Scientist: The target is a DUF3168 domain-containing protein from Mangrovibacter: MNIITIKNHVYDLLSSDGLVIREPLKQQEDRSYALLITNITEQRQDNFSKIQNAQCQMDISCTSKSATDCLTIMNQVVSIVNQPFVIEGVNVSSNSIVSSTEDIDPVSGINTIMLTVQINYITRT

The starting nanobody, numbered sequentially along its chain, is: QVQLQESGGGLVQAGGSLRLSCAASGNISKLKIMGWYRQAPGKEREFVAAITTRGVTLYADSVKGRFTISRDNAKNTVYLQMNSLKPEDTAVYYCASRIYNYWGQGTQVTVSS

A model of the two together, with the target as the first chain:
């Protein structure tokens, strides 16, 4: 399935660059950061032929008690996901970051930077 | 669409200072994390500094303590104050909105010994 293949590709890109992907930080944890891939969705266009344009979106978020660590990790993520994706078995047209947010949880003090990445691809029905 | 224009480059003696400016125009709602990058002849473009909308900063180890990134969100302008310049700081300096992959044209900085 295309969305699973795309998710696994992004996971592999981040992991091969030394990033650790696991559950969000809790206020009492000693980990320097947490990196997550969430909210994976797919949309397909109306079909007048066997060829469809499709898009996958996913959120990549970093949480950290240190604003600087959060920025360090997300600077590395940006460098990775702004390169063209070449995915075996998926005809990728383009990939880009389509939104970003920055937040600080007022209770925990945990910083979050989140990116939404979009991957456009072509599929046959 | 965002246009980024660098200025403030030039020739300076080692130990001197320069202040680079990056003026942004167009769809400025796209200006989130901003950064400075540089490219010396025959080398790959490298990270120098970044700043978030909240003012959190990050520096490459080679410039930490000598360079300061700042921003004026009211003027849509990002600055790089470069102190204690060394010949190895010679490069074309680029302003970027790296998240959305917008780049300026670059400004030359030359540090003579």
């Amino acid at each position: 399935m295309n969305i699973i293949t795309i998710k696994n590709h992004v996971y592999d890109l981040l992991s091969s660059d030394g990033l650790v992907i696991r559950e969000p930080l809790k206020q009492q944890e000693d980990r320097s950061y947490a990196l997550l891939i969430t909210n994976i969705t797919e949309q397909r266009q109306d079909n007048f032929s066997k060829i469809q344009n499709a898009q996958c979106q996913m959120d990549i978020s970093c949480t950290s008690k240190s604003a600087t660590d959060c920025l360090t990790i997300m600077n590395q993520v940006v460098s990775i996901v702004n390169q063209p994706f070449v995915i075996e078995g998926v005809n990728v047209s383009s990939n880009s970051i389509v939104s970003s947010t920055e937040d600080i949880d007022p209770v925990s003090g945990i910083n979050t930077i989140m990116l939404t990445v979009q991957i456009n691809y072509i599929t046959r029905t | 669409q965002v246009q980024l224009q660098e200025s403030g480059g030039g020739l300076v003696q080692a130990g001197g200072s320069l202040r680079l400016s990056c003026a942004a125009s167009g769809n400025i709602s796209k200006l989130k994390i901003m950064g400075w990058y540089r490219q010396a002849p025959g080398k790959e473009r490298e990270f120098v500094a970044a700043i978030t909308t909240r003012g959190v900063t990050l520096y490459a180890d080679s410039v930490k303590g000598r360079f300061t990134i700042s921003r004026d969100n009211a003027k849509n302008t990002v600055y790089l104050q470069m102190n204690s310049l060394k010949p190895e700081d010679t490069a074309v300096y680029y302003c970027a909105s790296r998240i959305y992959n917008y780049w300026g044209q670059g400004t030359q900085v030359t540090v003579s010994s």

Every structure and binding outcome here is computed, and none is measured.

The first design makes the swap K32G in CDR1. Is that beneficial, detrimental or neutral?

Colleague: Beneficial, by prediction, so it becomes the current lead. K32 only grazes the target's S100 and E102, and glycine makes no lasting contact. Elsewhere, the binder's K30 gains a hydrogen bond to the target's V98 backbone, and Y100 gains one to S100. Removing the side chain may let the loops settle against that strand.

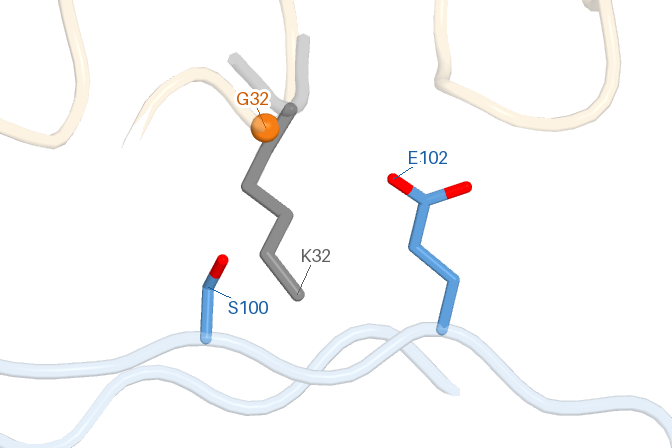
K32G beside target S100 and E102, with the old side chain gray, the new one orange and target residues blue. Only one of the repeated predictions is pictured each time, with dashes for its possible hydrogen bonds; the discussion ignores those that don't recur across predictions.

Scientist: How does I33Y, next door, affect the bound state?

Colleague: The predicted complex is stabilised, and this becomes the current lead. Isoleucine rests against the target's L71 and I113. Tyrosine keeps L71, reaches along the helix to N75 and V78, and hydrogen-bonds to N75. A ring with a polar tip seems to suit this partly greasy, partly polar surface.

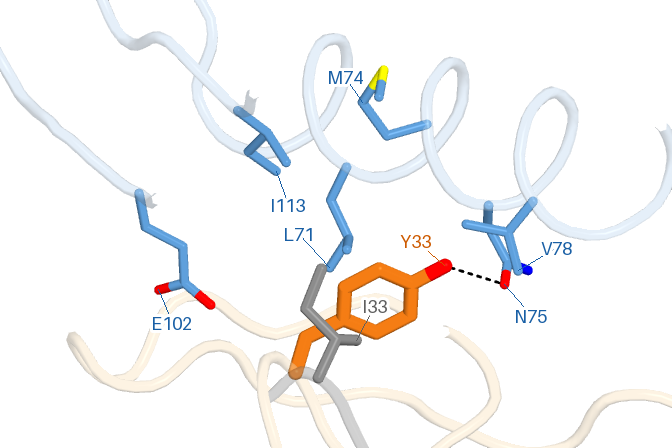
I33Y with target L71, N75, V78 and I113.

Scientist: Is a design with G32F predicted to bind more strongly?

Colleague: No, far more weakly. Phenylalanine adds contact with the target's S100, E102 and I113, and the binder's R54 gains a salt bridge to E102. But T53 loses its hydrogen bonds to E102, and Y33 leaves the target's V78. The ring probably displaces more valuable interactions than it adds.

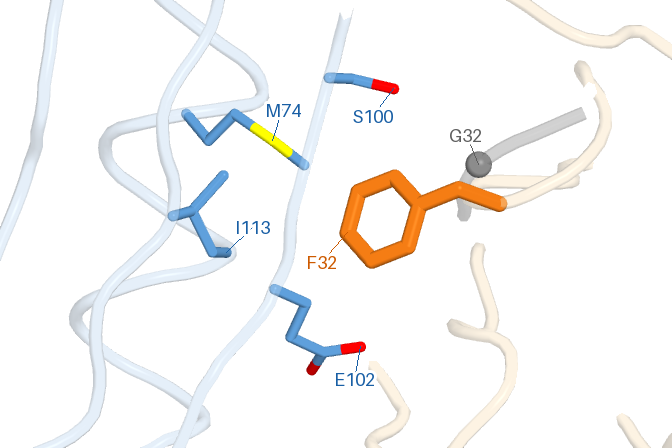
G32F with target S100, E102 and I113.

Scientist: Do T52Y and V56M in CDR2, with Y100H in CDR3, bring stronger binding?

Colleague: No, predicted binding roughly matches the current lead, which stays. The pose differs, though. Position 52 moves from the target's L71 to N8 and H9, position 56 from A67 to I4, T5 and N8, and position 100 from the strand to hydrogen bonds with S16 and D17. That says little about each swap at the original site.

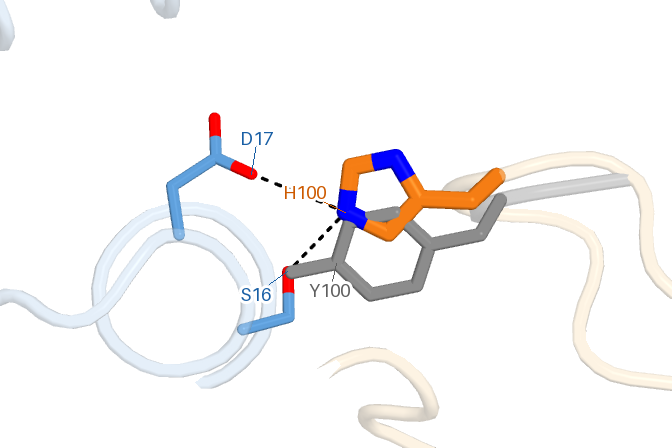
Y100H with target S16 and D17, the old binder laid onto the new pose.

Scientist: If built, would A50S in CDR2 beat the current lead?

Colleague: Probably not; it is predicted to fall far short. Alanine only brushes the target's L71, yet with serine no reliable pose emerges. A hydroxyl may be unwelcome beside that leucine, but such light contact hardly explains the size of the drop.

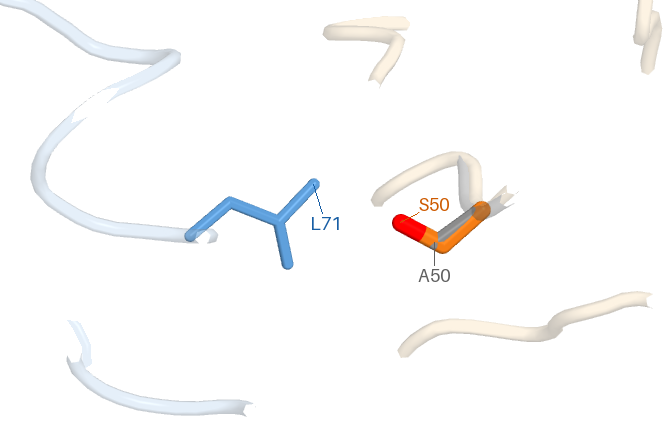
A50S near target L71, laid onto the earlier pose.

Scientist: With Y33N, T53S and R98K, does the binder become less sticky?

Colleague: Yes, much less in the prediction, with no dependable pose. In the current lead, Y33 covers the target's helix, T53 hydrogen-bonds to E102, and R98 meets S79 and N82. Losing the ring is a plausible cause, but the swaps cannot be separated.

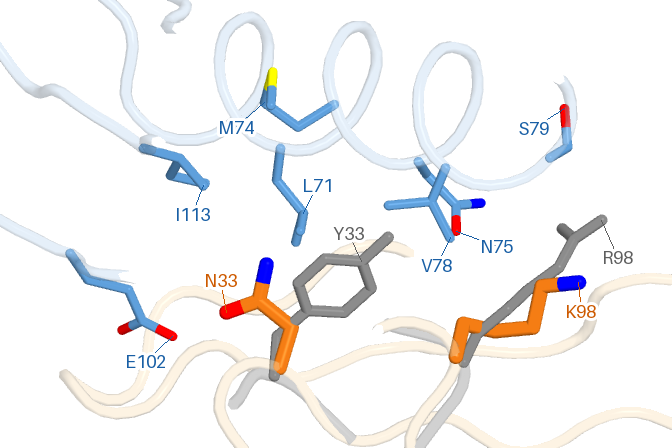
Y33N and R98K near target L71, N75 and S79, laid onto the earlier pose.

Scientist: Which label fits Y33W: beneficial, detrimental or neutral?

Colleague: Neutral, as modelled, so tyrosine stays. Tryptophan keeps the target's L71 and V78 and the hydrogen bond to N75, and extends to M74, I113 and L115. Either aromatic hydrogen-bond donor apparently serves, and the wider hydrophobic contact brings no clear gain.

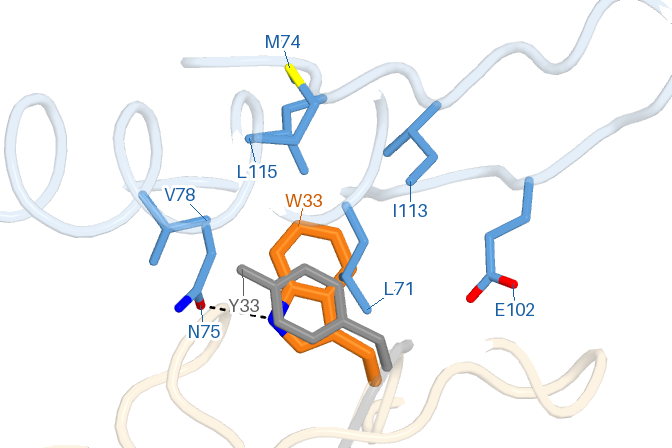
Y33W with target L71, M74, N75, V78, I113 and L115.

Scientist: What does V56K do to the bound state?

Colleague: It is predicted to destabilise it greatly. Valine and lysine both lie against the target's A67, so the contacts don't explain this. A long, charged side chain may be a poor match for that small nonpolar spot.

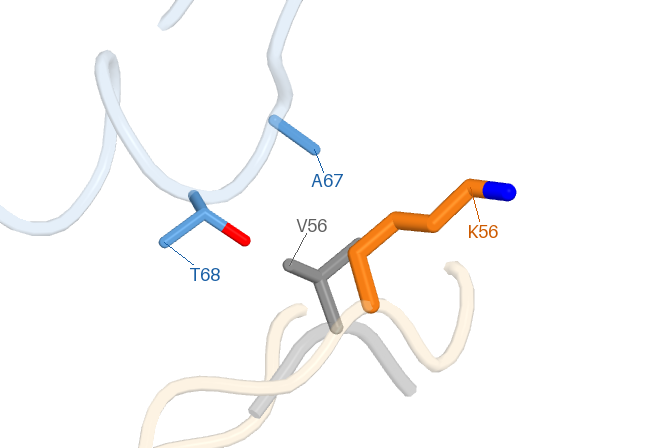
V56K with target A67 and T68.

Scientist: Should Y100N bind more strongly?

Colleague: No, it is expected to bind more weakly. Tyrosine lies along the target's V98 and S99 and hydrogen-bonds to S100, whereas asparagine only skims I97. CDR2 gains contact with E102, but the binder's K30 loses its bond to V98, and I99 loses N82 and L115. The ring seems to steady its neighbours too.

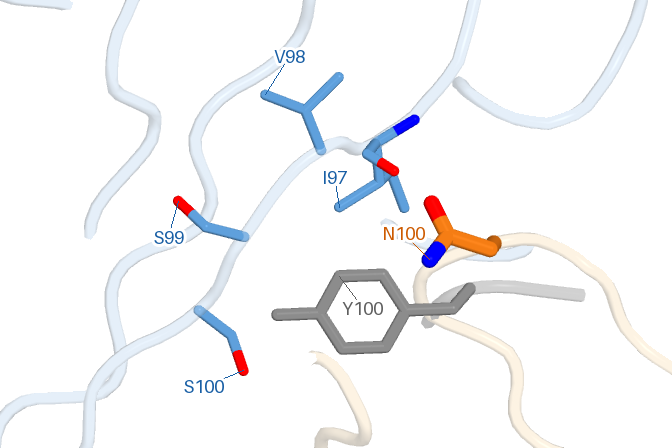
Y100N with target I97, V98, S99 and S100.

Scientist: Does combining V56W, T57L and I99F strengthen binding?

Colleague: No, predicted binding weakens sharply, and the pose is uncertain. In the current lead, V56 meets the target's A67, T57 grazes T68 and L71, and I99 nestles among I97, S100 and L115. Every swap adds bulk, so crowding is possible, though I cannot say where.

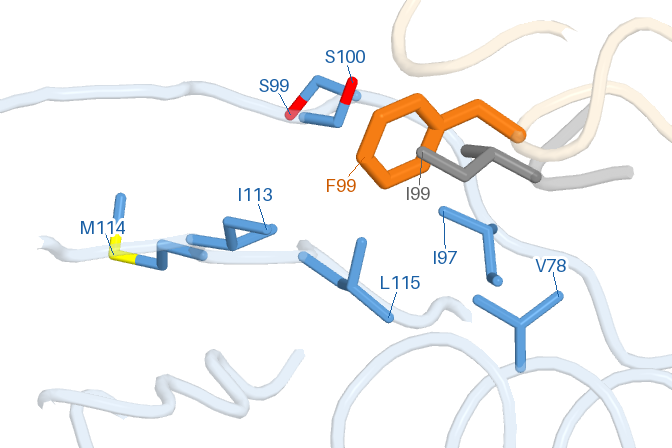
I99F near target I97, S100 and L115, laid onto the earlier pose.

Scientist: Would a design with R54K, V56N and R98K outdo the current lead?

Colleague: Most likely, by prediction, and it becomes the current lead. K98 keeps the contact with the target's S79 and the backbone bond to N82, adding V78 and a hydrogen bond to S79. N56 still meets A67, while K54 touches I104 more lightly than arginine does. Lysine may fit the helix better at 98, but no swap can take the credit alone.

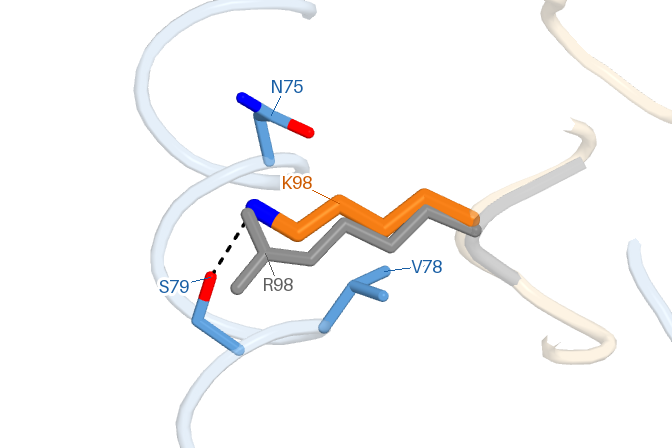
R98K with target N75, V78 and S79.

Scientist: Does Y33P make the binder less sticky?

Colleague: Yes, far less, according to the prediction. Proline touches the target's L71 and E102 but gives up N75 and V78. It also loses the backbone hydrogen bond that Y33 makes to E102 in the current lead. Proline lacks both tyrosine's reach and a backbone NH, and both probably matter.

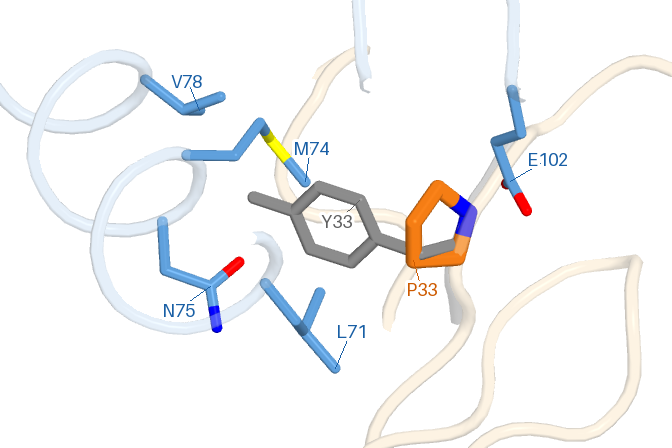
Y33P with target L71, N75, V78 and E102.

Scientist: Is T53S alone beneficial, detrimental or neutral?

Colleague: Detrimental, as computed. Serine keeps the backbone and side-chain hydrogen bonds to the target's E102 but no longer fits snugly against it, although the binder's K54 gains contact with I104. Threonine's methyl group appears to matter alongside its hydroxyl.

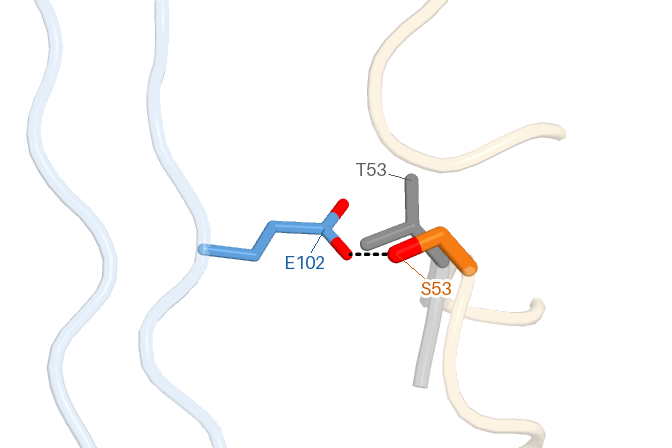
T53S with target E102.

Scientist: How does the bound state respond to A50D?

Colleague: It is strongly destabilised in the prediction, with no convincing pose. Aspartate puts a charge where alanine brushes the target's L71. Together with serine, this suggests that the position tolerates added polarity or size poorly.

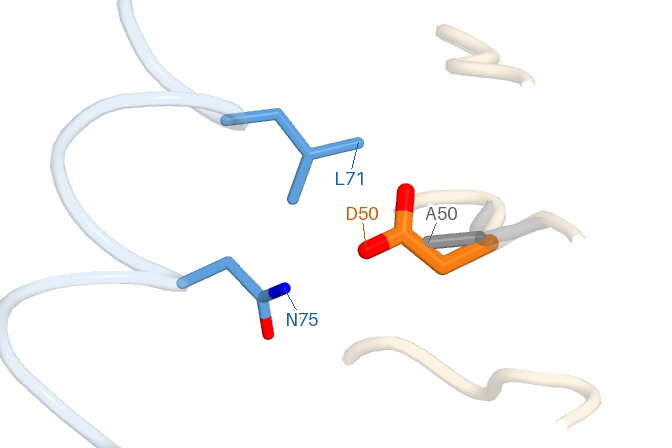
A50D near target L71 and N75, laid onto the earlier pose.

Scientist: Are Y33N, T57W and I99M together predicted to bind more strongly?

Colleague: No, much more weakly, and the binder finds no reliable placement. The design removes the ring from the target's helix, enlarges a residue that only grazes T68 and L71, and puts a flexible chain beside I97 and L115. Any of these could contribute.

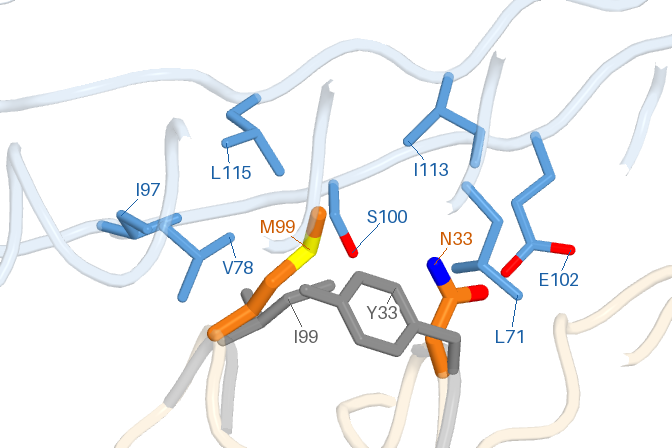
I99M and Y33N near target L71, V78, I97 and L115, laid onto the earlier pose.

Scientist: Do Y33V, N56I and K98I give stronger binding?

Colleague: No, modelled binding is far weaker. V33 keeps the target's L71 but loses N75 and V78. Position 56 shifts from A67 to I104 and P106, and position 98 from V78, S79 and N82 to N75. The binder's I99 also loses its bond to N82. These nonpolar swaps seem collectively to loosen the hold on the helix.

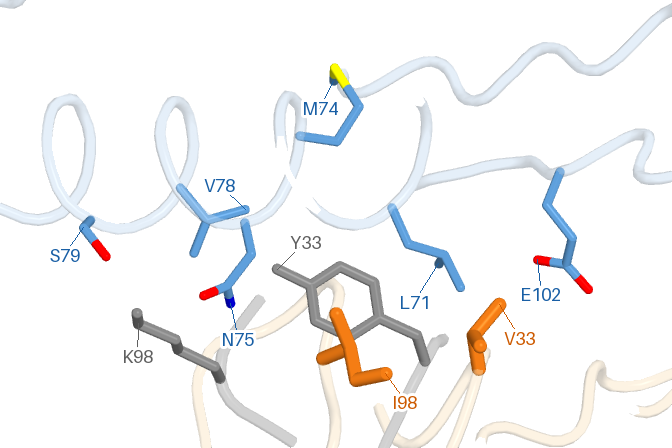
Y33V and K98I with target L71, N75, V78 and S79.

Scientist: Would G32Y, if made, beat the current lead?

Colleague: Probably not; the prediction leaves it far behind, without a trustworthy pose. Glycine sits lightly by the target's S100 and E102. As with phenylalanine, there seems to be too little room for a ring.

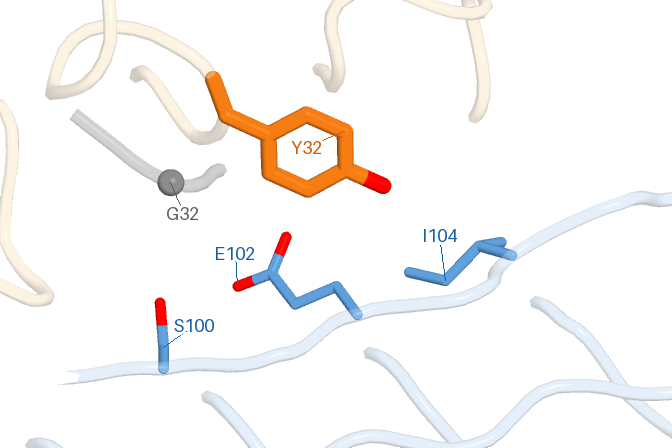
G32Y with target S100, E102 and I104.

Scientist: Is the binder less sticky with I99T?

Colleague: Yes, it is predicted to be far less sticky, and no clear pose remains. Isoleucine sits against the target's I97, S100 and L115, with its backbone bonded to N82. Threonine is also branched, but smaller and polar, so it probably fills this largely hydrophobic patch poorly.

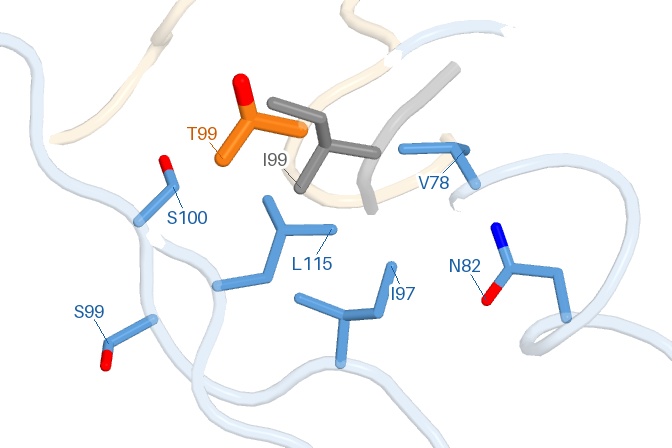
I99T near target N82, I97, S100 and L115, laid onto the earlier pose.

Scientist: How would you label T53S, L58I and Y100H together?

Colleague: Detrimental, by prediction. I58 trades the target's T72 for A67, T68 and I104 while keeping L71. S53 keeps its hydrogen bonds but loses its close fit against E102, and H100 has no lasting hold on the strand. T53S is already unfavorable alone, and the effect of L58I remains unresolved.

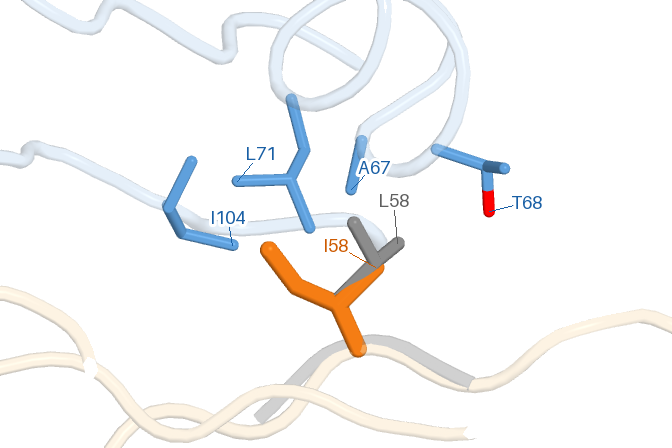
L58I with target A67, T68, L71 and I104, the old binder laid onto the new pose.

Scientist: Which design is best overall?

Colleague: The one carrying K32G, I33Y, R54K, V56N and R98K. It is predicted to bind far better than the start, with moderate confidence in its interface.

Its sequence is: QVQLQESGGGLVQAGGSLRLSCAASGNISKLGYMGWYRQAPGKEREFVAAITTKGNTLYADSVKGRFTISRDNAKNTVYLQMNSLKPEDTAVYYCASKIYNYWGQGTQVTVSS

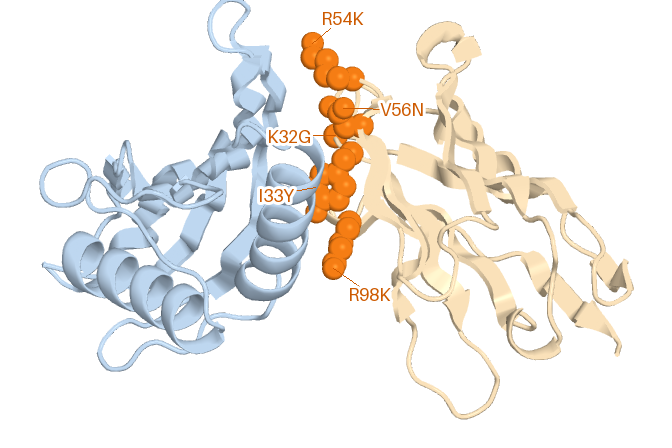
The final complex, with the target pale blue, the binder pale orange and changed side chains as orange spheres.

Scientist: What does this target want from a binder?

Colleague: The predictions favor gripping its helix and strands together. On the helix, they favor tyrosine or tryptophan at binder position 33, covering the target's L71 and V78 and hydrogen-bonding to N75. The binder's T52 and L58 also rest on L71. N56 by A67 and K98 by S79 and N82 fit well, though their support comes from a combined design.

On the strands, they favor threonine at 53 for the target's E102, hydrophobic isoleucine at 99 for I97 and L115, and tyrosine at 100 along I97 to S100, with the binder's K30 bonding to the V98 backbone.

They also favor keeping glycine at 32 and alanine at 50, and avoiding rings at 32, proline at 33, polar residues at 50, lysine at 56, and smaller polar replacements at 99 or 100. Extra contacts appear to be worth little when they cost the existing hydrogen bonds.